Q: Just after a greasy Leu-Val-Leu run that ends a helix, this target shows an aspartate in a loop, the most distinctive feature of the site. The target is the melibiose operon regulatory protein, a bacterial transcription regulator, and the binder is a nanobody. Both are numbered sequentially along the chain.
Target sequence: MSKSYFLRLFRRYMGTTPYNYLVNFRITQAKELLVLTDHSVSEIAQKVGFGDASNFSTRFAKATGQSPLQYRKSALKPVEGAR
Starting nanobody: EVQLVESGGGLVQAGESLRLSCAASGSTSSIAIMGWYRQPPGKQREGVAAITSDGLRAYAESVKGRFAISKANAKNTVYLQMNSLRPEDTAVYYCKVRNADTSYWGQGTQVTVSS

This is the structural model for those sequences.
Amino acid sequence: MSKSYFLRLFRRYMGTTPYNYLVNFRITQAKELLVLTDHSVSEIAQKVGFGDASNFSTRFAKATGQSPLQYRKSALKPVEGAR
Amino acid sequence: EVQLVESGGGLVQAGESLRLSCAASGSTSSIAIMGWYRQPPGKQREGVAAITSDGLRAYAESVKGRFAISKANAKNTVYLQMNSLRPEDTAVYYCKVRNADTSYWGQGTQVTVSS
């Protein structure tokens, strides 16, 4: 299968590029690890394939609107006005 | 203060299913994450599945497609449906609930899967 044909098929069926799909997959994996584990941001970056924590944090913030630590903490924030 | 009551563990054969439950009581309005961790014999405790108050369901890679987490909000109860069990799933399973700064752990329930 030629690279060009593969890219056309991928975009047609997936609605995005393989690169963007991979980045989104890695971000989804990072969210799971941030919730399930106490791994450091650096450890998570390596586990999901981002190479370093700075690049991971930048990409994570672009995708989610929050830093990895903010995401981990905001999932735990109490709701104001408990009944 | 949050109190946790776990149930559903036991001894089963490989390929069978179990359903764990964990009921939270006390000051539960601030709980954002409920989940399950396990400690296999001679190994460190590891995360299995978690559910957040906004509906994110996270799973360890080793259990995806076999385990399903769910939550009954009216009962403050989290469930773990464990299908297609394997001997390597043998562990003490702990319920964990988290608010912003505090985690609460259950007593643990033994799950043993024989081949």

Q: What surrounds that aspartate?

A: The aspartate is the target's Asp38. Near it lie a second acid, Glu32, the greasy Leu34, Val35, Leu36, Ala75 and Leu76, the basic Arg72 and Lys77, and Pro78. Every structure and outcome here was computed by scoring modelled interfaces; none was measured, so whether any candidate really binds is unknown. The starting design has no trustworthy modelled pose, so its contacts can't be read.

Q: Take the starting design as the current lead. The first candidate carries A58W, which puts a large aromatic in place of a small side chain in CDR2. How does it fare?

A: It scores below the current lead, which stays unchanged. Neither version has a reliable pose, so the contacts don't explain the drop.

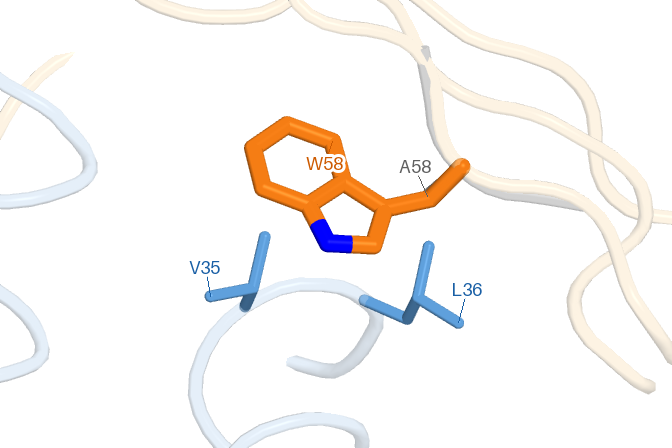
A58W in close-up, old side chain gray and new one orange, near the target's Val35 and Leu36 in blue. The close-ups each come from a single predicted structure, whose polar contacts are dashed; the text counts only contacts that most of the models share.

Q: Next is S103R in CDR3, exchanging a small polar side chain for a long, positively charged one.

A: This substitution is predicted to boost binding, and it becomes the current lead. Where Ser103 had no readable contact, the binder's Arg103 forms a salt bridge with the target's Asp38. Attraction between opposite charges probably accounts for the gain.

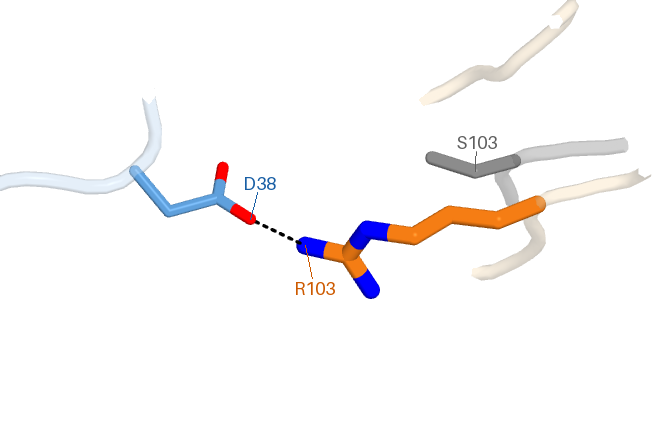
S103R in close-up, with the target's Asp38.

Q: With Arg103 in place, what about three CDR2 substitutions together: A50T, A58Y and Y59R?

A: Together they are predicted to diminish binding by a wide margin, so none is kept. In the current lead, Ala58 packs against the target's Glu32 and Val35, while Ala50 and Tyr59 make only light contact around Leu36. The candidate has no dependable pose. Added bulk or polarity may suit this greasy area poorly, but the trio can't be separated.

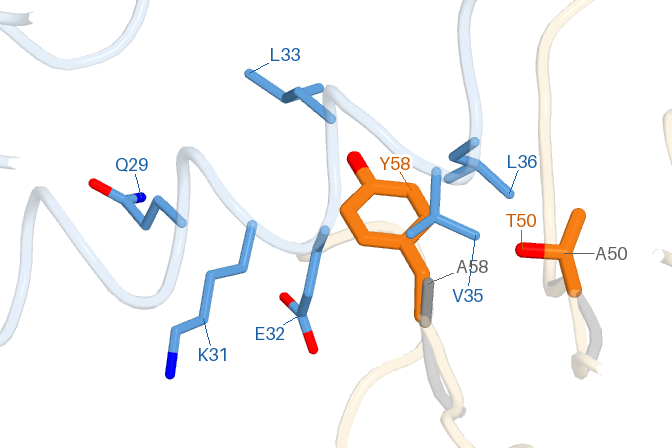
A58Y and A50T, the variant laid onto the earlier design's pose, with target residues including Glu32, Val35 and Leu36.

Q: R98F, in CDR3, swaps a charged side chain for a flat aromatic one. Does that help?

A: No, it scores far below the current lead and is dropped. Arg98 had formed a salt bridge with the target's Asp38 and packed against Leu76; with Phe98 no pose is reliable. Phenylalanine could still offer grease to Leu76 but has no charge for Asp38, which is the likely problem.

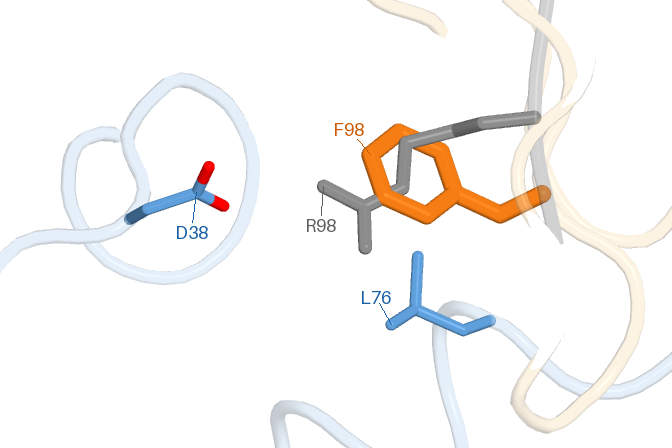
R98F in close-up, with the target's Asp38 and Leu76.

Q: Two positions along, A100F places the same aromatic where the binder has a small alanine.

A: That candidate scores below the current lead, which is retained. Ala100 only grazed the target's Leu76, and the phenylalanine version yields no trustworthy pose. Its size may be too much for this spot.

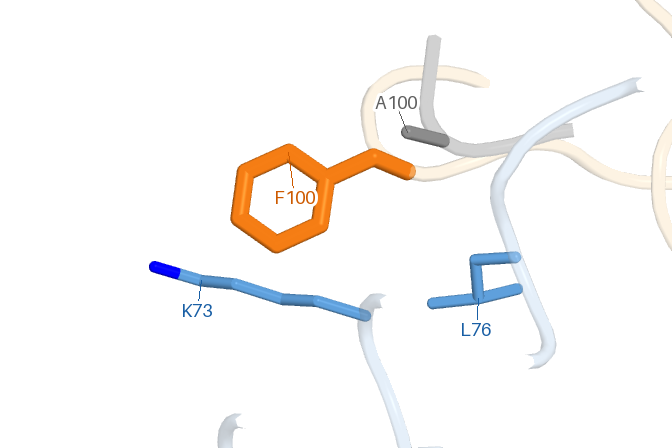
A100F in close-up, with the target's Lys73 and Leu76.

Q: Now S29I and I33W in CDR1, combined with N99H in CDR3.

A: This combination scores far below the current lead and is set aside. Ile33 had packed against the target's Ala75 and Leu76, while Ser29 touched Pro78 lightly and Asn99 touched Leu76 lightly. None of these contacts can be confirmed in the candidate. Trp33's extra bulk is one possible cause, though the other two substitutions could share the blame.

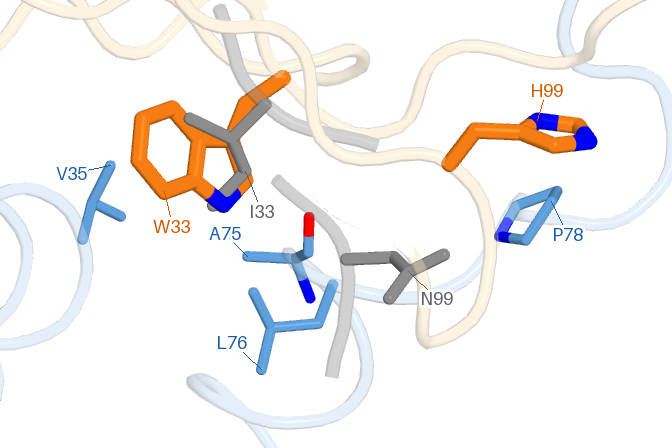
I33W and N99H in close-up, with the target's Val35, Ala75, Leu76 and Pro78.

Q: Another three-part candidate has A32G in CDR1, D54G in CDR2 and N99T in CDR3. Two side chains shrink to glycine, and one of those was an acid.

A: It is predicted to boost binding strongly, and all three substitutions are carried forward. Ala32 had packed on the target's Leu76, Lys77 and Pro78; Gly32 touches that area only lightly. Gly54 still brushes Val79, and Thr99 still brushes Leu76. The gains appear elsewhere: the binder's Ala50 and Ala58 now pack on Leu36, and Tyr59's backbone hydrogen-bonds to Glu32. Perhaps less bulk lets the binder settle closer, but this candidate can't show which substitution matters.

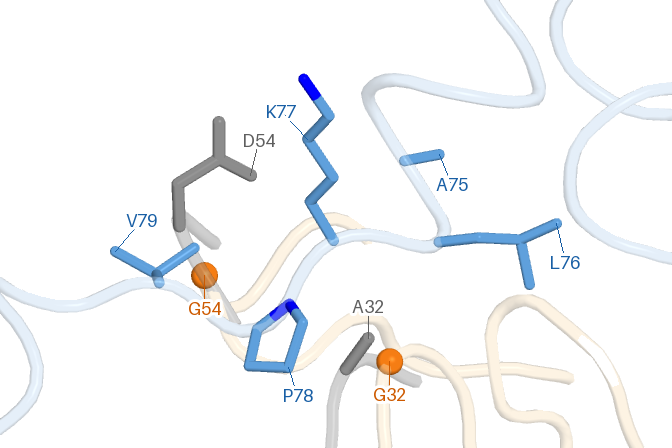
A32G and D54G in close-up, with the target's Ala75, Leu76, Lys77, Pro78 and Val79.

Q: On that new lead, consider G32P, A58G and R98K. The last keeps the positive charge.

A: The trio is predicted to diminish binding severely, and the current lead stands. Its Arg98 does a lot: a salt bridge with the target's Asp38, hydrogen bonds to the backbone of Val35 and Thr37, and packing on Leu76, despite the like charge of nearby Arg72. Ala58 packs on Glu32, Val35 and Leu36. The candidate has no reliable pose. Lysine may not replace all of arginine's contacts, but the proline and the lost alanine side chain are equally open to suspicion.

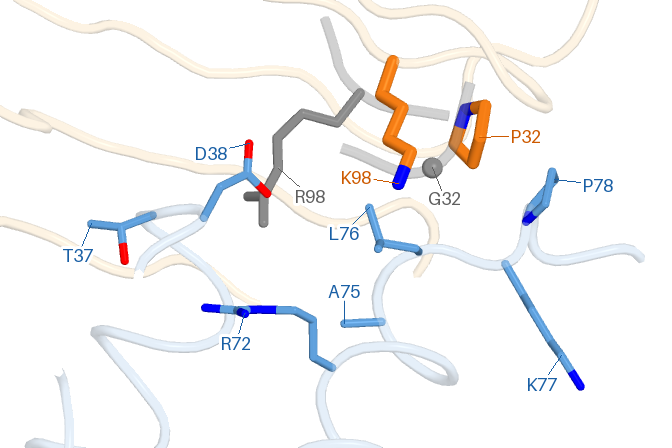
R98K and G32P, the variant laid onto the earlier design's pose, with target residues including Asp38, Arg72 and Leu76.

Q: T102S, in CDR3, removes just one methyl group. Is that too small to notice?

A: Not in the predictions: it scores far below the current lead and is rejected. Yet neither Thr102 nor Ser102 has a steady contact with the target, so the contacts leave this large drop unexplained.

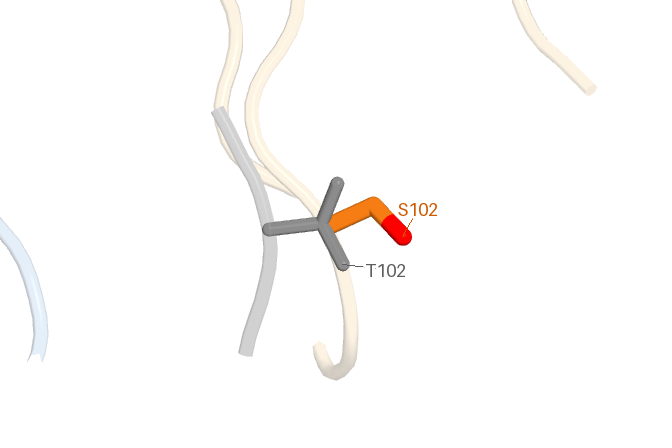
T102S in close-up, the old binder laid onto the new pose, with no target residue close enough to be drawn.

Q: What of S29G and S30G in CDR1, together with A100V in CDR3?

A: The candidate scores level with the current lead, so nothing changes. Gly29 and Gly30 keep light contact with the target's Pro78, as the serines did. Val100 packs on Leu76 and Lys77, where Ala100 merely grazed Leu76. That added greasy contact brings no net gain, though a small effect could be hidden by the other substitutions.

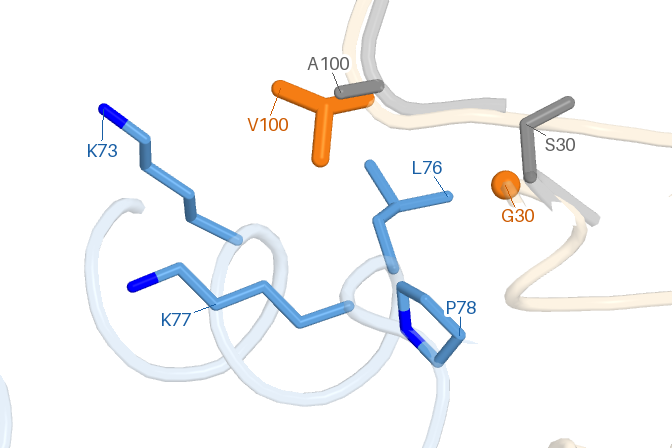
A100V and S30G in close-up, with the target's Lys73, Leu76, Lys77 and Pro78.

Q: G32A restores a single methyl group at position 32 while leaving Gly54 and Thr99 alone.

A: It scores far below the current lead, so Gly32 stays. Gly32 lightly touches the target's Ala75, Leu76, Lys77 and Pro78, and the alanine version has no dependable pose. Because this is a lone substitution, it shows that the lead's score depends on Gly32. Even a methyl group may be too large here.

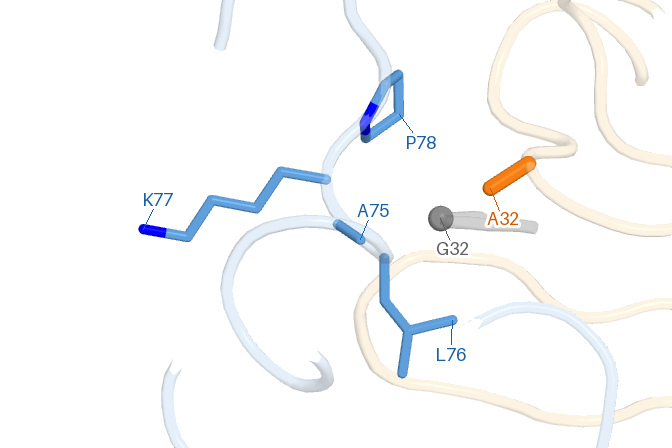
G32A in close-up, with the target's Ala75, Leu76, Lys77 and Pro78.

Q: S30T adds a methyl group to a different CDR1 position.

A: Here the score is essentially unchanged, and the current lead is kept. Thr30 brushes the target's Pro78 just as Ser30 did. The binder's Ser53 gains a hydrogen bond to the backbone of Lys77, without a visible benefit to the score.

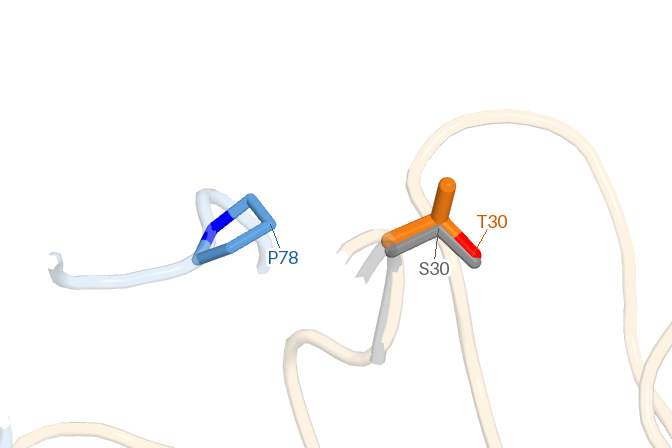
S30T in close-up, with the target's Pro78.

Q: Now I31K and I33P in CDR1, plus R103P in CDR3: one charge added, another removed.

A: Together they are predicted to diminish binding greatly, and none is adopted. The modelled pose shifts. Pro33 packs on the target's Glu32 and Leu36 instead of Val35, Ala75 and Leu76, and Lys31 finds no steady partner. Pro103 has none either, whereas Arg103 had packed on Asp38 and formed a salt bridge with it. Losing that charge pair probably hurts, but the shares can't be divided.

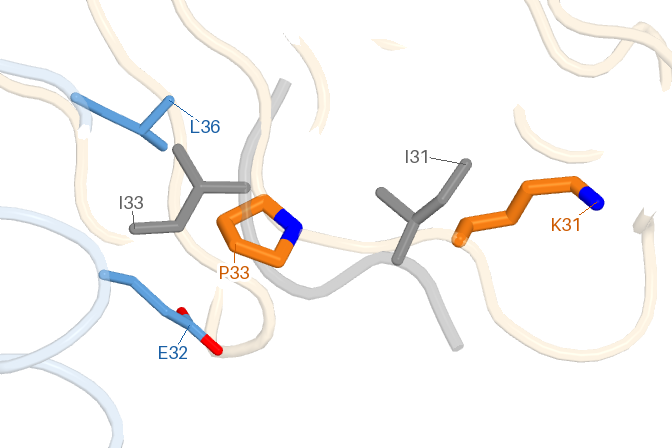
I33P and I31K in close-up, the old binder laid onto the new pose, with the target's Glu32 and Leu36.

Q: A50V and A58N in CDR2 come with R98I in CDR3. How does this candidate do?

A: It scores far below the current lead, which remains in place. Ala50's packing on the target's Leu36, Ala58's on Glu32, Val35 and Leu36, and Arg98's bonds around Asp38 all lack a reliable counterpart. Isoleucine can't offer Asp38 a positive charge, a plausible contributor alongside the two CDR2 substitutions.

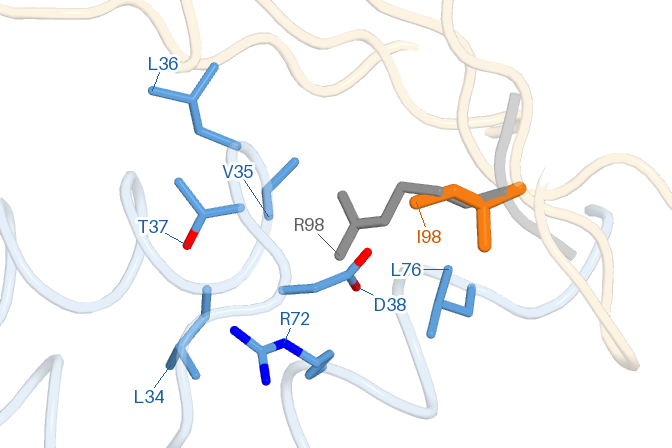
R98I, the variant laid onto the earlier design's pose, with target residues including Val35, Leu36, Asp38 and Leu76.

Q: R103K preserves the charge at position 103. Is charge enough?

A: Not entirely: the candidate scores below the current lead, and Arg103 is retained. Lys103 keeps the salt bridge with the target's Asp38 but not the packing against it. Elsewhere, the binder's Ser53 gains packing on Pro78, while Ala58 loses its packing on Leu36. The reduced contact probably outweighs the gain.

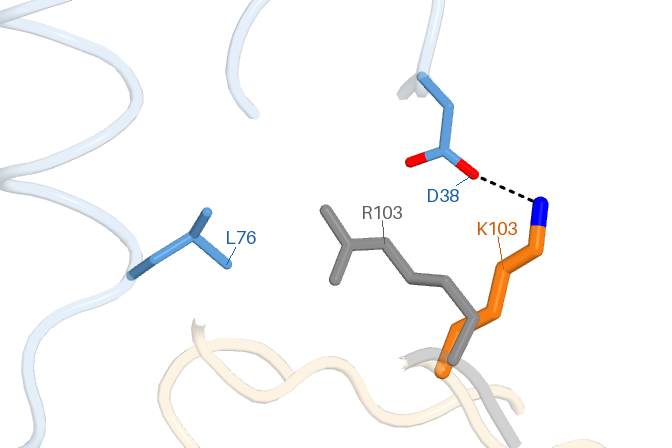
R103K in close-up, with the target's Asp38 and Leu76.

Q: Next, S30A in CDR1 joins R98K and R103H in CDR3.

A: This candidate is predicted to diminish binding sharply and is discarded. It alters both arginines that pair with the target's Asp38, and no trustworthy pose remains. Histidine usually carries less positive charge than arginine, which may weaken the attraction, but the three effects are entangled.

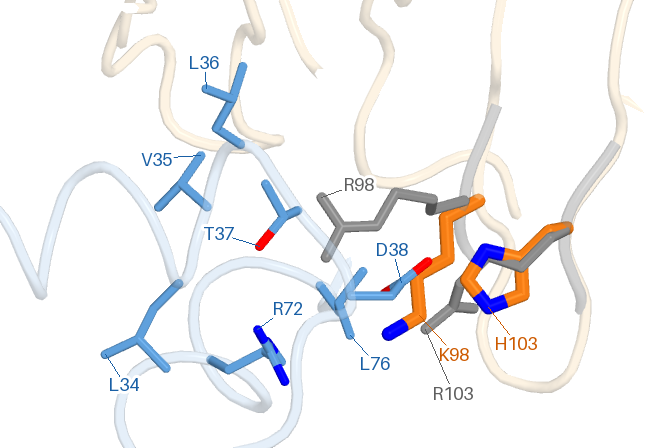
R98K and R103H, the variant laid onto the earlier design's pose, with target residues including Asp38, Arg72 and Leu76.

Q: And G32V in CDR1, A50F in CDR2 and K96N in CDR3?

A: The trio scores far below the current lead and is not kept. Gly32 and Ala50 both become bulkier, and Lys96 loses the charge that formed a salt bridge with the target's Asp38. No reliable pose survives. Crowding and lost charge are both plausible causes, and they can't be told apart.

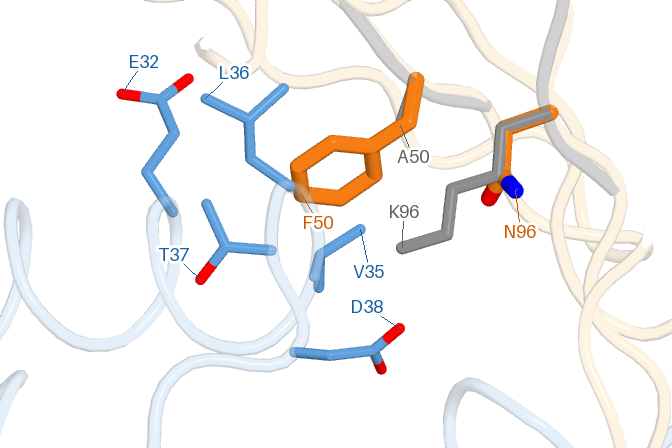
A50F and K96N, the variant laid onto the earlier design's pose, with the target's Glu32, Val35, Leu36, Thr37 and Asp38.

Q: Which design is the overall best?

A: It is the current lead, carrying S103R, A32G, D54G and N99T. It scores far above the starting design, and its modelled interface earns moderate confidence.
Final nanobody: EVQLVESGGGLVQAGESLRLSCAASGSTSSIGIMGWYRQPPGKQREGVAAITSGGLRAYAESVKGRFAISKANAKNTVYLQMNSLRPEDTAVYYCKVRTADTRYWGQGTQVTVSS

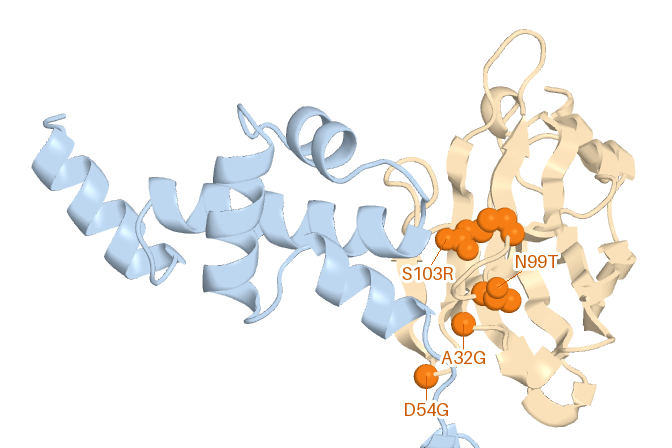
The whole final complex, target pale blue and binder pale orange, with side chains that differ from the start as orange spheres.

Q: So what does this target want from a binder?

A: The predictions favor positive charge around the target's Asp38. Arginine at 103 has the clearest support, since serine and lysine both score lower there. Arginine at 98 also looks important: phenylalanine alone fails badly, while lysine and isoleucine fail only in combinations. Lys96 adds a third salt bridge to Asp38, but its only replacement came with other substitutions.

Near Leu36, small alanines at 50 and 58 fit the model, and every replacement tried scores lower, though only A58W was tested alone. Ile33 supplies grease for Val35, Ala75 and Leu76; its replacements, too, were tested only in groups. Glycine at 32 is strongly favored over alanine. Position 100 accepts valine in a neutral combination but not phenylalanine, so large aromatics are best avoided there. Positions 29 and 30 tolerate some small changes.

At the other acid, Glu32, the modelled lead has a salt bridge from Lys64 and a hydrogen bond from Tyr59's backbone. Thr102 is worth keeping, though its contacts don't say why.